# Nanobody mutations against an Acidimicrobiales peptidase A2 domain

An arginine stands out on one strand of this site, a positive charge flanked by proline-rich loops, with acidic and nonpolar patches elsewhere on the same face. The target is a peptidase A2 domain-containing protein from Acidimicrobiales, and the binder is a nanobody. Every structure and binding outcome here is a computer prediction, not a measurement.

Target sequence: MPPTWEYPHEDLGEPVHVDGSPVLRPVVPLIVTAGMPAVLGVIDSGSPISVANADLFALLGIDIDLDQPAYGIPLSVGGGFERTPVFLVDLELRPPAGIDQANARWSLHLGARRRWRLPFAVLLGQRGWFDSFPTRIDATSSTVELPGSAAARK

Starting nanobody: EVQLQESGGGLVQAGGSLRLSCAASGRTSSIYSIGWFRQAPGKEREFVAEIKLSSDTTYYADSVKGRFTISRDNAKNTVYLQMNSLKPEDTAVYYCAATVKGFPIDNYWGQGTQVTVSS

In silico complex, binder last:
């Protein structure tokens, strides 16, 4: 069987601490462009869609003001709704350390959020992540896992 | 708010070794990872190696696996790239880059150090 891809949860620098320790988040490393360090995507089964910091889209070669989005959606922002343009993009998932497999490249619809204040670049929700990668999140061992076969099919 | 300074570049014959250093200063406690990238003339910048500071987990480009080793000295806030069995195709400007917690797209870069491998 292909090896499981297992990622540790990460400290994102958020101010929340419990018993003097930071609360770790389930994240994966995403390659947006080969000449830049990986960015962090947070895995969030409670989000119906995937969204990212609008500034990331320039790295993907997308002008969110001039290019035609695939569609727009209303998203809740501070007690109101804001129309969020959604683009079809490709991202790459870097395998965990010690896994000798290629990056998993996949297509997803990704909403561009302006005025992003979160300490990660991408929020990976039901559409965009979970419909592509069977995923196990275990806070007791602080791991995120997906089958190596699901990554290889990309 | 983070400054990076590379050193250790130079001219070396094929088959030789060099050790690059990346000294970090400023708000170094916020650094999530430090990586090495390289750019040869007329080519796009490419990933070489990365170390995650929380766990010392390392990653390498396929082209350097087995020849290059990334490591660090926690006491000195310094990351090293030991480059062995150098080939002419390793000739490039080598840059270190830091990714910091809480600033997921902003990266800090050094000024670069030239590595030249003669045949």
């Amino acid at each position: 069987m292909p090896p499981t891809w297992e990622y540790p949860h990460e400290d994102l620098g958020e101010p929340v601490h419990v018993d003097g320790s930071p609360v770790l988040r389930p994240v994966v490393p995403l390659i947006v462009t080969a000449g830049m360090p990986a960015v962090l995507g947070v895995i969030d089964s409670g989000s119906p869609i995937s969204v990212a910091n609008a500034d990331l889209f320039a790295l993907l070669g997308i002008d969110i003001d001039l290019d035609q989005p695939a569609y727009g959606i209303p998203l809740s922002v501070g007690g109101g709704f804001e129309r969020t343009p959604v683009f079809l993009v490709d991202l790459e998932l870097r395998p965990p350390a010690g896994i000798d497999q290629a990056n998993a490249r996949w297509s997803l619809h990704l909403g561009a959020r302006r005025r992003w204040r979160l300490p990660f670049a991408v929020l990976l929700g039901q559409r965009g992540w979970f419909d592509s990668f069977p995923t196990r999140i275990d806070a007791t061992s602080s791991t995120v896992e997906l089958p190596g076969s699901a990554a290889a099919r990309k | 708010e983070v400054q990076l300074q590379e050193s250790g570049g130079g001219l070396v014959q094929a088959g030789g070794s060099l050790r690059l250093s990346c000294a970090a200063s400023g708000r170094t406690s916020s650094i999530y990872s430090i990586g090495w990238f390289r750019q040869a003339p007329g080519k796009e910048r490419e990933f070489v190696a990365e170390i995650k500071l929380s766990s010392d987990t390392t990653y390498y480009a396929d082209s350097v696996k087995g020849r290059f080793t990334i490591s660090r000295d926690n006491a000195k806030n310094t990351v090293y790239l030991q480059m062995n069995s150098l080939k002419p195709e390793d000739t490039a400007v080598y840059y270190c880059a830091a990714t910091v917690k809480g600033f997921p797209i902003d990266n800090y870069w050094g000024q670069g150090t030239q590595v030249t491998v003669s045949s």

Residues are numbered sequentially along each chain, not by an antibody scheme. All mutations are in the binder, and each mutant is built on and compared with the template, the best design so far.

## 1. Y32H and E50D

The binder's Tyr32, in CDR1, hydrogen-bonds to target Glu10 and lies against Leu40. Its Glu50, in CDR2, forms a salt bridge with target Arg94. The prediction places this mutant below the template.

His32 and Asp50 keep these contacts. In CDR3, however, Gly102 loses its backbone hydrogen bond to target Leu12, which Lys101 now touches. The smaller side chains may seat the binder differently, but the contacts do not single out either mutation.

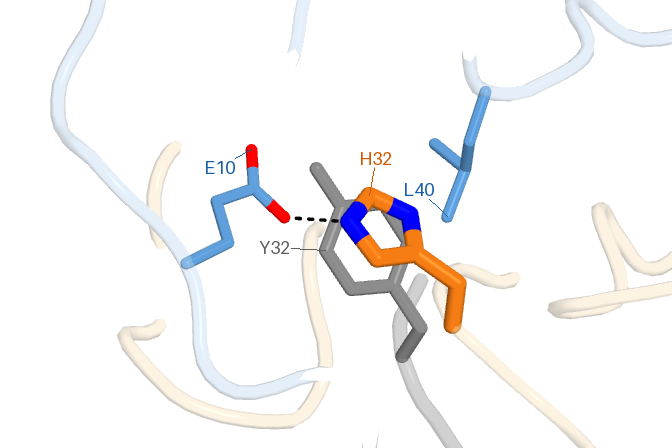
Y32H beside target Glu10 and Leu40, with the old side chain gray, the new one orange and target residues blue. The close-ups each come from a single predicted structure, whose polar contacts are dashed; the text follows the consensus of the predictions, so the two can differ.

## 2. Y59R and N107I

Tyr59, in the binder's CDR2, rests on target Arg94 and Ala97, while Asn107 in CDR3 touches target Pro37. Placed in the template, these mutations shift predicted binding sharply for the worse.

No reliable bound arrangement emerges. An arginine facing Arg94 would bring like charges together, a plausible cause, although the isoleucine may also contribute.

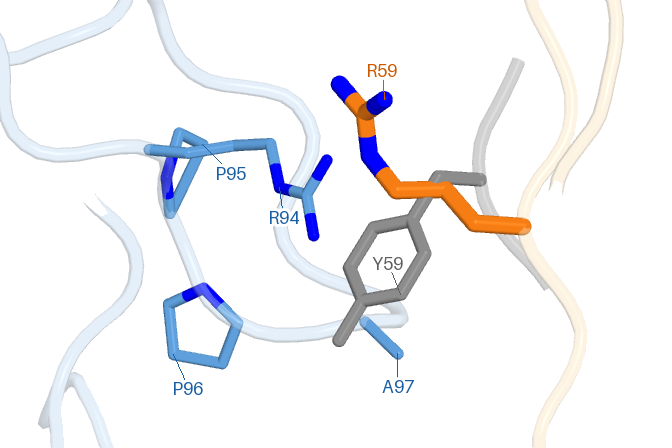
Y59R with target Arg94, Pro95, Pro96 and Ala97.

## 3. E50W and A97M

Binder Glu50 pairs with target Arg94, and the binder's own Ala97, at the base of CDR3, grazes target Pro37. This mutant is a far worse predicted binder than the template.

Its position on the target is uncertain. Tryptophan cannot form the salt bridge, and both new side chains are larger, so lost charge pairing and crowding are possible explanations.

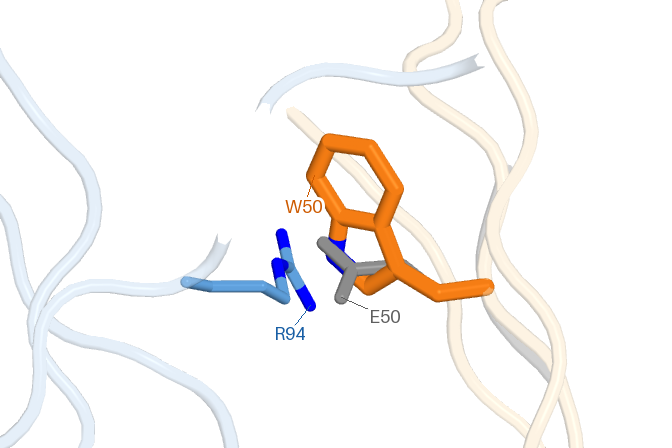
E50W near target Arg94, with the mutant laid onto the template's pose.

## 4. G102S and N107L

Binder Gly102 hydrogen-bonds to target Leu12, backbone to backbone, and Asn107 sits against target Pro37. With these mutations, the binder's modelled hold loosens.

Leu107 covers target Met36 as well as Pro37, and binder Phe103 picks up target Trp116 and Arg117. But Ser102 only brushes target Leu118, and both the backbone bond and the salt bridge from binder Lys101 to target Asp11 disappear. Glycine allows backbone angles that other residues resist, so replacing it may redirect the loop.

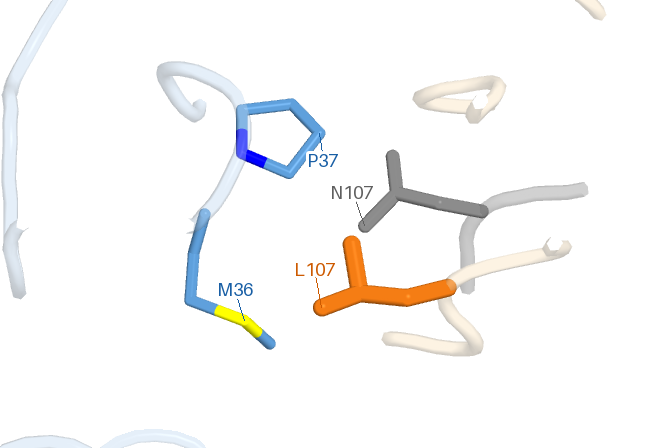
N107L beside target Met36 and Pro37.

## 5. K101I and P104V

In the binder's CDR3, Lys101 pairs with target Asp11 and touches Gly13, while Pro104 nestles against target Pro119, Phe120 and Ala121. The mutations undermine the predicted interaction.

Ile101 lies against target Leu12 but has no charge to offer Asp11. Val104 no longer reaches Pro119, and binder Gly102 loses its backbone bond. Either the missing charge or the missing proline ring could unsettle the loop.

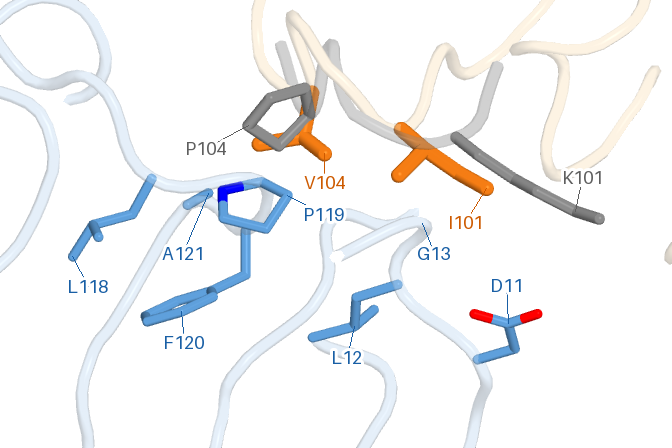
P104V and K101I with target Asp11 to Gly13 and Leu118 to Ala121.

## 6. Y59R and N107T

Binder Tyr59 covers target Arg94 and Ala97, and Asn107 contacts target Pro37. The computed complex appears much less tightly bound with this pair.

The binder finds no dependable placement. Polar threonine and nonpolar isoleucine at 107 give the same result alongside Y59R, which casts suspicion on the arginine. Both are branched next to the backbone, though, and could share a problem of their own.

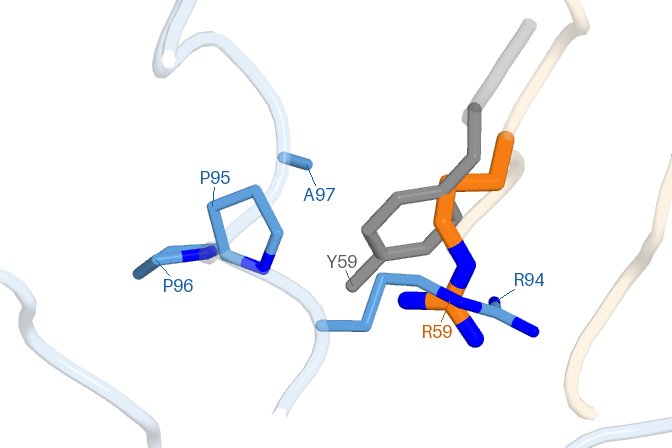
Y59R near target Arg94 and the Pro95 to Ala97 loop.

## 7. Y59K and G102R

Binder Tyr59 lies on target Arg94 and Ala97, while Gly102 bonds to the backbone of target Leu12. The prediction puts this mutant far below the template.

The model cannot settle on a complex. Lysine, like arginine, would set a positive charge beside Arg94, and G102R removes the loop's flexible glycine. Both are plausible liabilities.

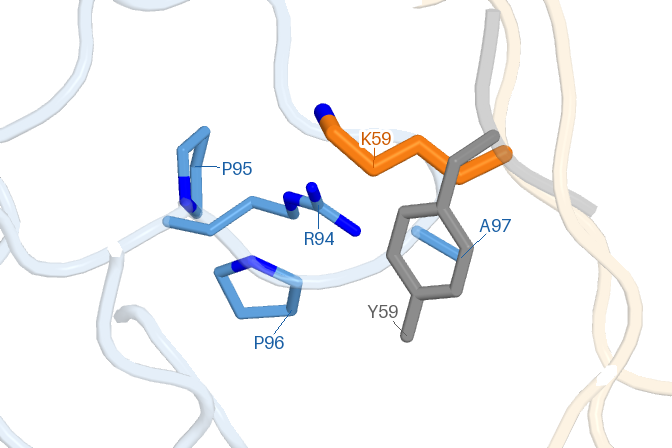
Y59K with target Arg94, Pro95, Pro96 and Ala97.

## 8. S55E and K101R

Ser55, in the binder's CDR2, has no lasting contact with the target. Lys101 pairs with target Asp11 and touches Gly13. Together the mutations shift predicted binding favorably, and this mutant becomes the template.

Arg101 lies along target Asp11, Leu12 and Gly13 and hydrogen-bonds to the Asp11 backbone. Its broad guanidinium group keeps the positive charge and offers more hydrogen-bond donors than lysine. That is the likelier source of the gain, since Glu55 sits near the like charge of target Glu10, but neither mutation is tested alone.

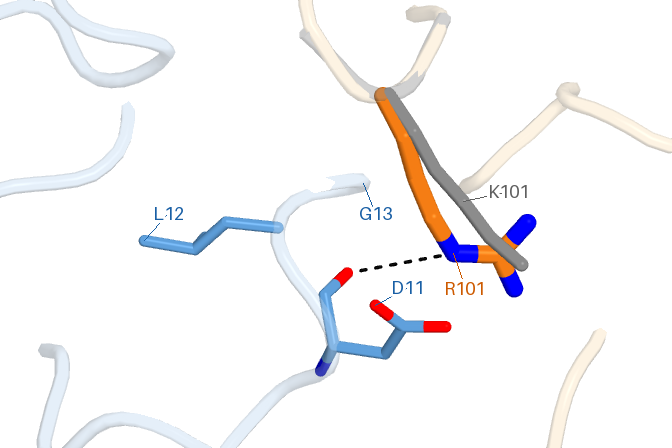
K101R against target Asp11, Leu12 and Gly13.

## 9. T58A and P104I

Binder Thr58, in CDR2, just reaches target Ala97, and Pro104 fits against target Pro119, Phe120 and Ala121. The mutant is expected to be a worse binder than the template.

Ala58 keeps its light touch, but Ile104 makes no steady contact, and the neighboring Ile105 loses the contact it has with target Asp55 in the template. Valine also gave up contact at 104, suggesting that proline's ring shapes the loop in a way hydrophobicity cannot replace.

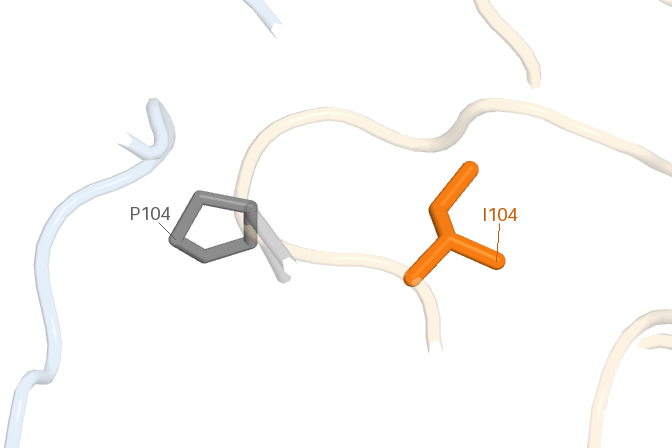
P104I with the old binder laid onto the new pose and no target residue close enough to draw.

## 10. Y59W and I105L

Binder Tyr59 rests on target Arg94 and Ala97. Ile105, in CDR3, sits among target Asn53, Asp55, Leu56 and Ala121. With these mutations the predicted hold tightens, and both carry forward into the template.

Trp59 keeps the tyrosine's contacts and adds a hydrogen bond to the backbone of target Pro95. An indole suits this spot, offering a broad aromatic face to the arginine and an NH to a backbone carbonyl. Leu105 has the same neighbors as isoleucine, so the visible gain is at 59, although a better leucine fit may help.

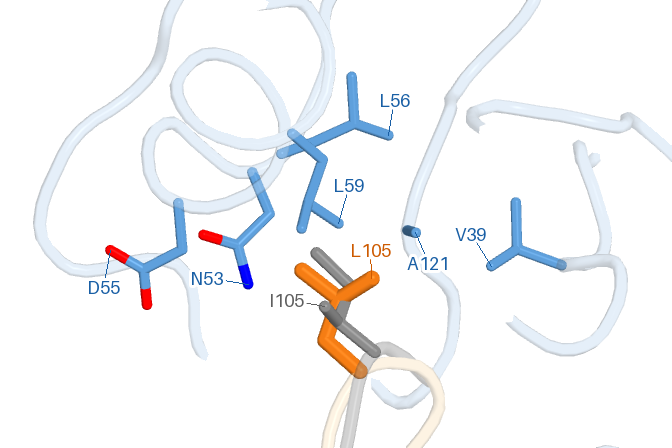
I105L among target Val39, Asn53, Asp55, Leu56, Leu59 and Ala121.

## 11. R101G and G102K

In the current template, binder Arg101 forms a salt bridge with target Asp11, and Gly102 bonds to the backbone of target Leu12. These mutations weaken the modelled interaction.

Gly101 only skims target Pro119, and Lys102 touches Gly13 without restoring either bond. Framework Phe47 also loses the backbone hydrogen bond it makes to target Ala34 in the template. Moving the positive charge along by one residue apparently does not preserve the loop's fit.

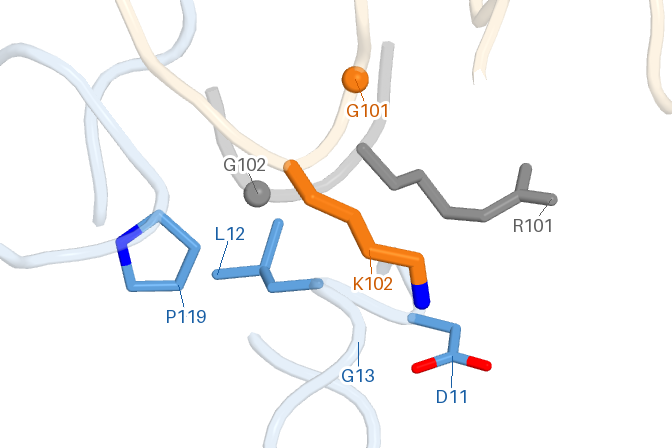
G102K and R101G with target Asp11, Leu12, Gly13 and Pro119.

## 12. E50Q and R101S

Binder Glu50 pairs with target Arg94, and binder Arg101 with target Asp11. With both replaced, the binder is predicted to attach much less tightly.

No trustworthy pose results. Glutamine is nearly the shape of glutamate but neutral, and serine is short and uncharged. Losing both salt bridges probably explains the drop, though the share of each is unknown.

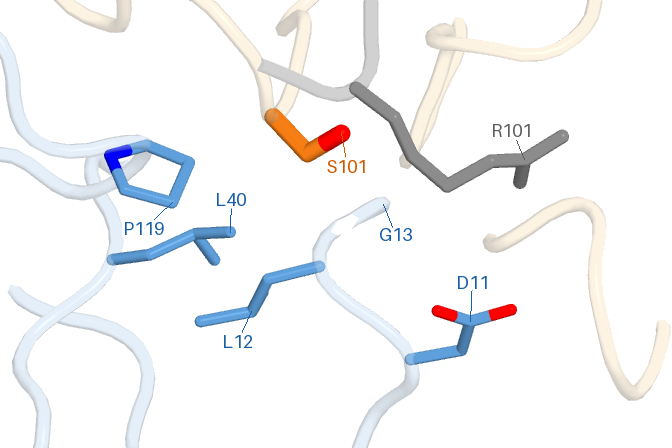
R101S with target Asp11, Leu12, Gly13, Leu40 and Pro119.

## 13. T99E and R101H

Thr99, in the binder's CDR3, lightly touches target Pro37, while Arg101 pairs with target Asp11. The computed outcome places this mutant far below the template.

How it would sit on the target is unresolved. Histidine is shorter than arginine and mostly neutral, making it a poor partner for Asp11. Glu99 may add to the cost by bringing a charge close to nonpolar Pro37.

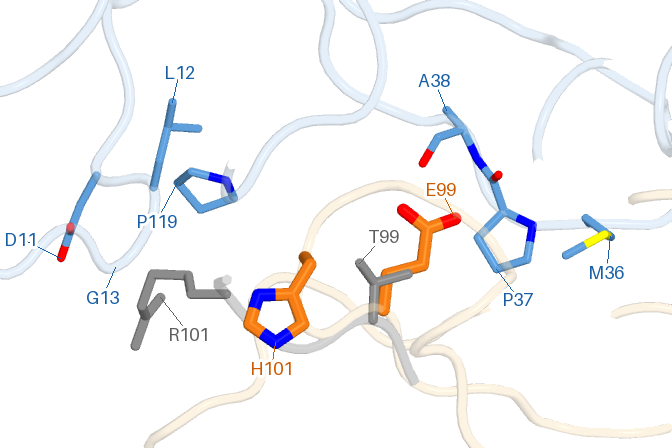
R101H and T99E, laid onto the template's pose, near target Asp11 to Gly13, Met36 to Ala38 and Pro119.

## 14. F103Q and N107P

Binder Phe103, in CDR3, makes no consistent target contact, and Asn107 touches target Pro37. Introduced into the template, the mutations improve predicted binding, and both are kept.

Pro107 lies against target Met36 as well as Pro37, while Gln103 stays clear of the target. Leucine reached the same residues in a weaker mutant that also carried G102S, so that contact alone does not ensure a gain. Proline may additionally stiffen CDR3, and a contribution from Gln103 cannot be excluded.

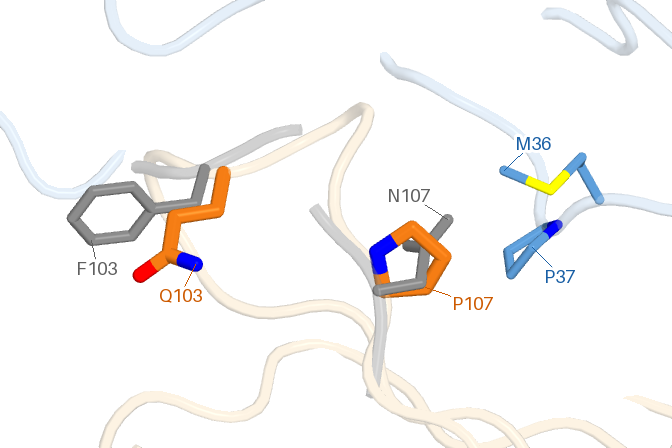
N107P and F103Q with target Met36 and Pro37.

## 15. W59R and P107F

Binder Trp59 covers target Arg94 and Ala97 and bonds to the Pro95 backbone. Pro107 rests on target Met36 and Pro37. This mutant is a much poorer predicted binder than the template.

Arg59 keeps the Pro95 bond but places its charge beside Arg94 and loses target Ala97, as does binder Thr57. Binder Asp62 sits near the like charge of target Asp100, and the bond from Phe47 to target Ala34 goes. Phe107 extends to target Val39, evidently without compensating. Repulsion from Arg94 would fit every mutant with a basic residue at 59.

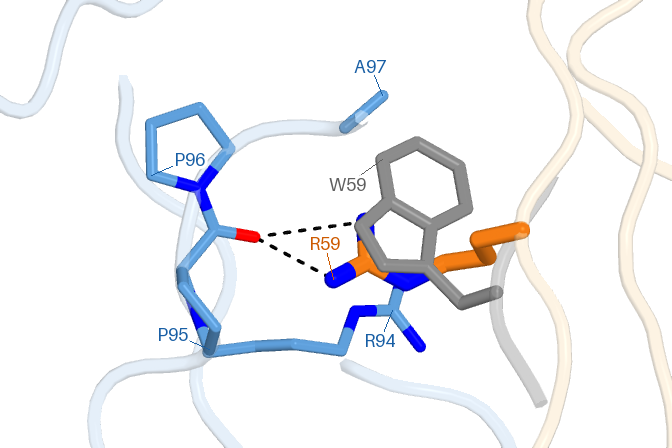
W59R beside target Arg94, Pro95, Pro96 and Ala97.

## 16. T99S and L105Y

Binder Thr99 grazes target Pro37, and Leu105 sits among target Asn53, Asp55, Leu56 and Ala121. With these mutations, the expected hold on the target loosens.

Ser99 keeps the faint contact. Tyr105 gains target Val39 and Leu59 but leaves Ala121. The pocket may suit a compact aliphatic side chain better than a long phenol, though the serine's effect is not isolated.

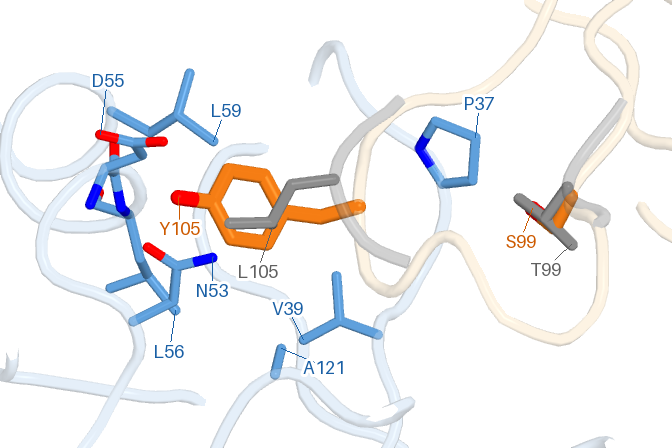
L105Y and T99S with target Pro37, Val39, Asn53, Asp55, Leu56, Leu59 and Ala121.

## 17. E50A and W59L

Binder Glu50 and Trp59 both engage target Arg94, one by charge and the other by packing. Trp59 also contacts target Pro95 and Ala97. The mutations severely undermine the predicted interaction.

The binder adopts a different pose, with its Ala50 brushing target Ala58 and Leu59, and its own Leu59 against target Ala58, Gly61 and Asp63. Removing both partners of Arg94 probably leaves too little to hold the original orientation.

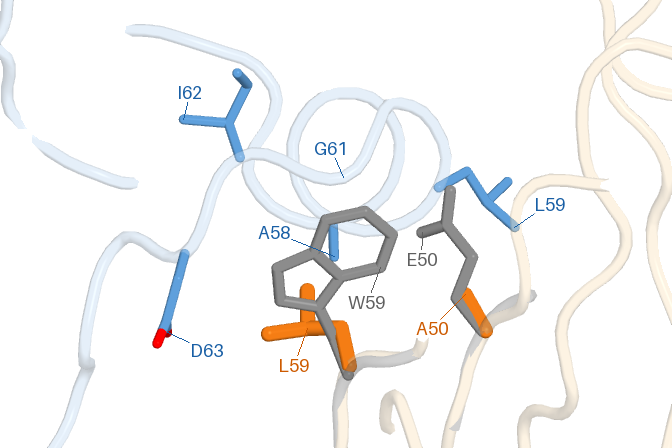
W59L and E50A near target Ala58, Leu59, Gly61, Ile62 and Asp63, with the old binder laid onto the new pose.

## The best design

Mutant 14 is the best overall, carrying S55E, Y59W, K101R, F103Q, I105L and N107P. Its predicted binding is far better than that of the starting nanobody, and its interface is modelled with confidence.

Final nanobody: EVQLQESGGGLVQAGGSLRLSCAASGRTSSIYSIGWFRQAPGKEREFVAEIKLSEDTTWYADSVKGRFTISRDNAKNTVYLQMNSLKPEDTAVYYCAATVRGQPLDPYWGQGTQVTVSS

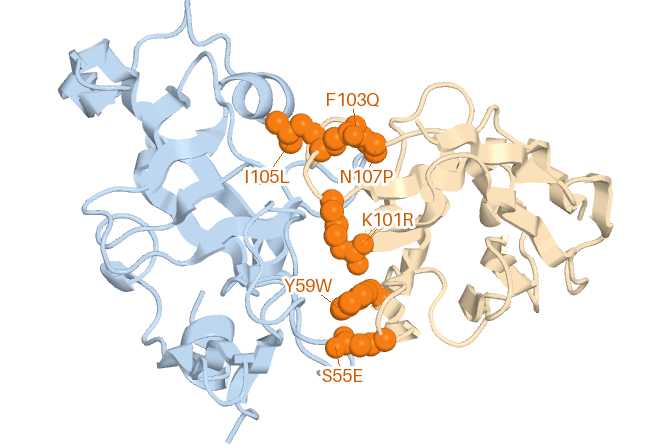
The whole final complex, with the target pale blue, the binder pale orange and side chains that differ from the start as orange spheres.

## What this target wants

The predictions favor meeting target Arg94 with a glutamate at binder position 50 and an aromatic residue at 59, preferably tryptophan, which also bonds to the Pro95 backbone. At the target's acidic loop, they favor arginine at 101 for Asp11 and glycine at 102 for the Leu12 backbone. Binder Tyr32 and Lys52 engage target Glu10 in the best design, though Lys52 is never varied.

The favored packing comes from proline at 104 against target Pro119 to Ala121, leucine at 105 beside Leu56, and proline at 107 over Met36 and Pro37. Framework Phe37, Arg45, Phe47 and Trp109 supply further contacts along target Ala34 to Pro37.

The predictions disfavor a positive charge at 59, loss of the charge at 50 or 101, replacement of Gly102 or Pro104, and a bulky ring at 105. Because the mutations come in pairs, these preferences are inferences, strongest where several mutants agree.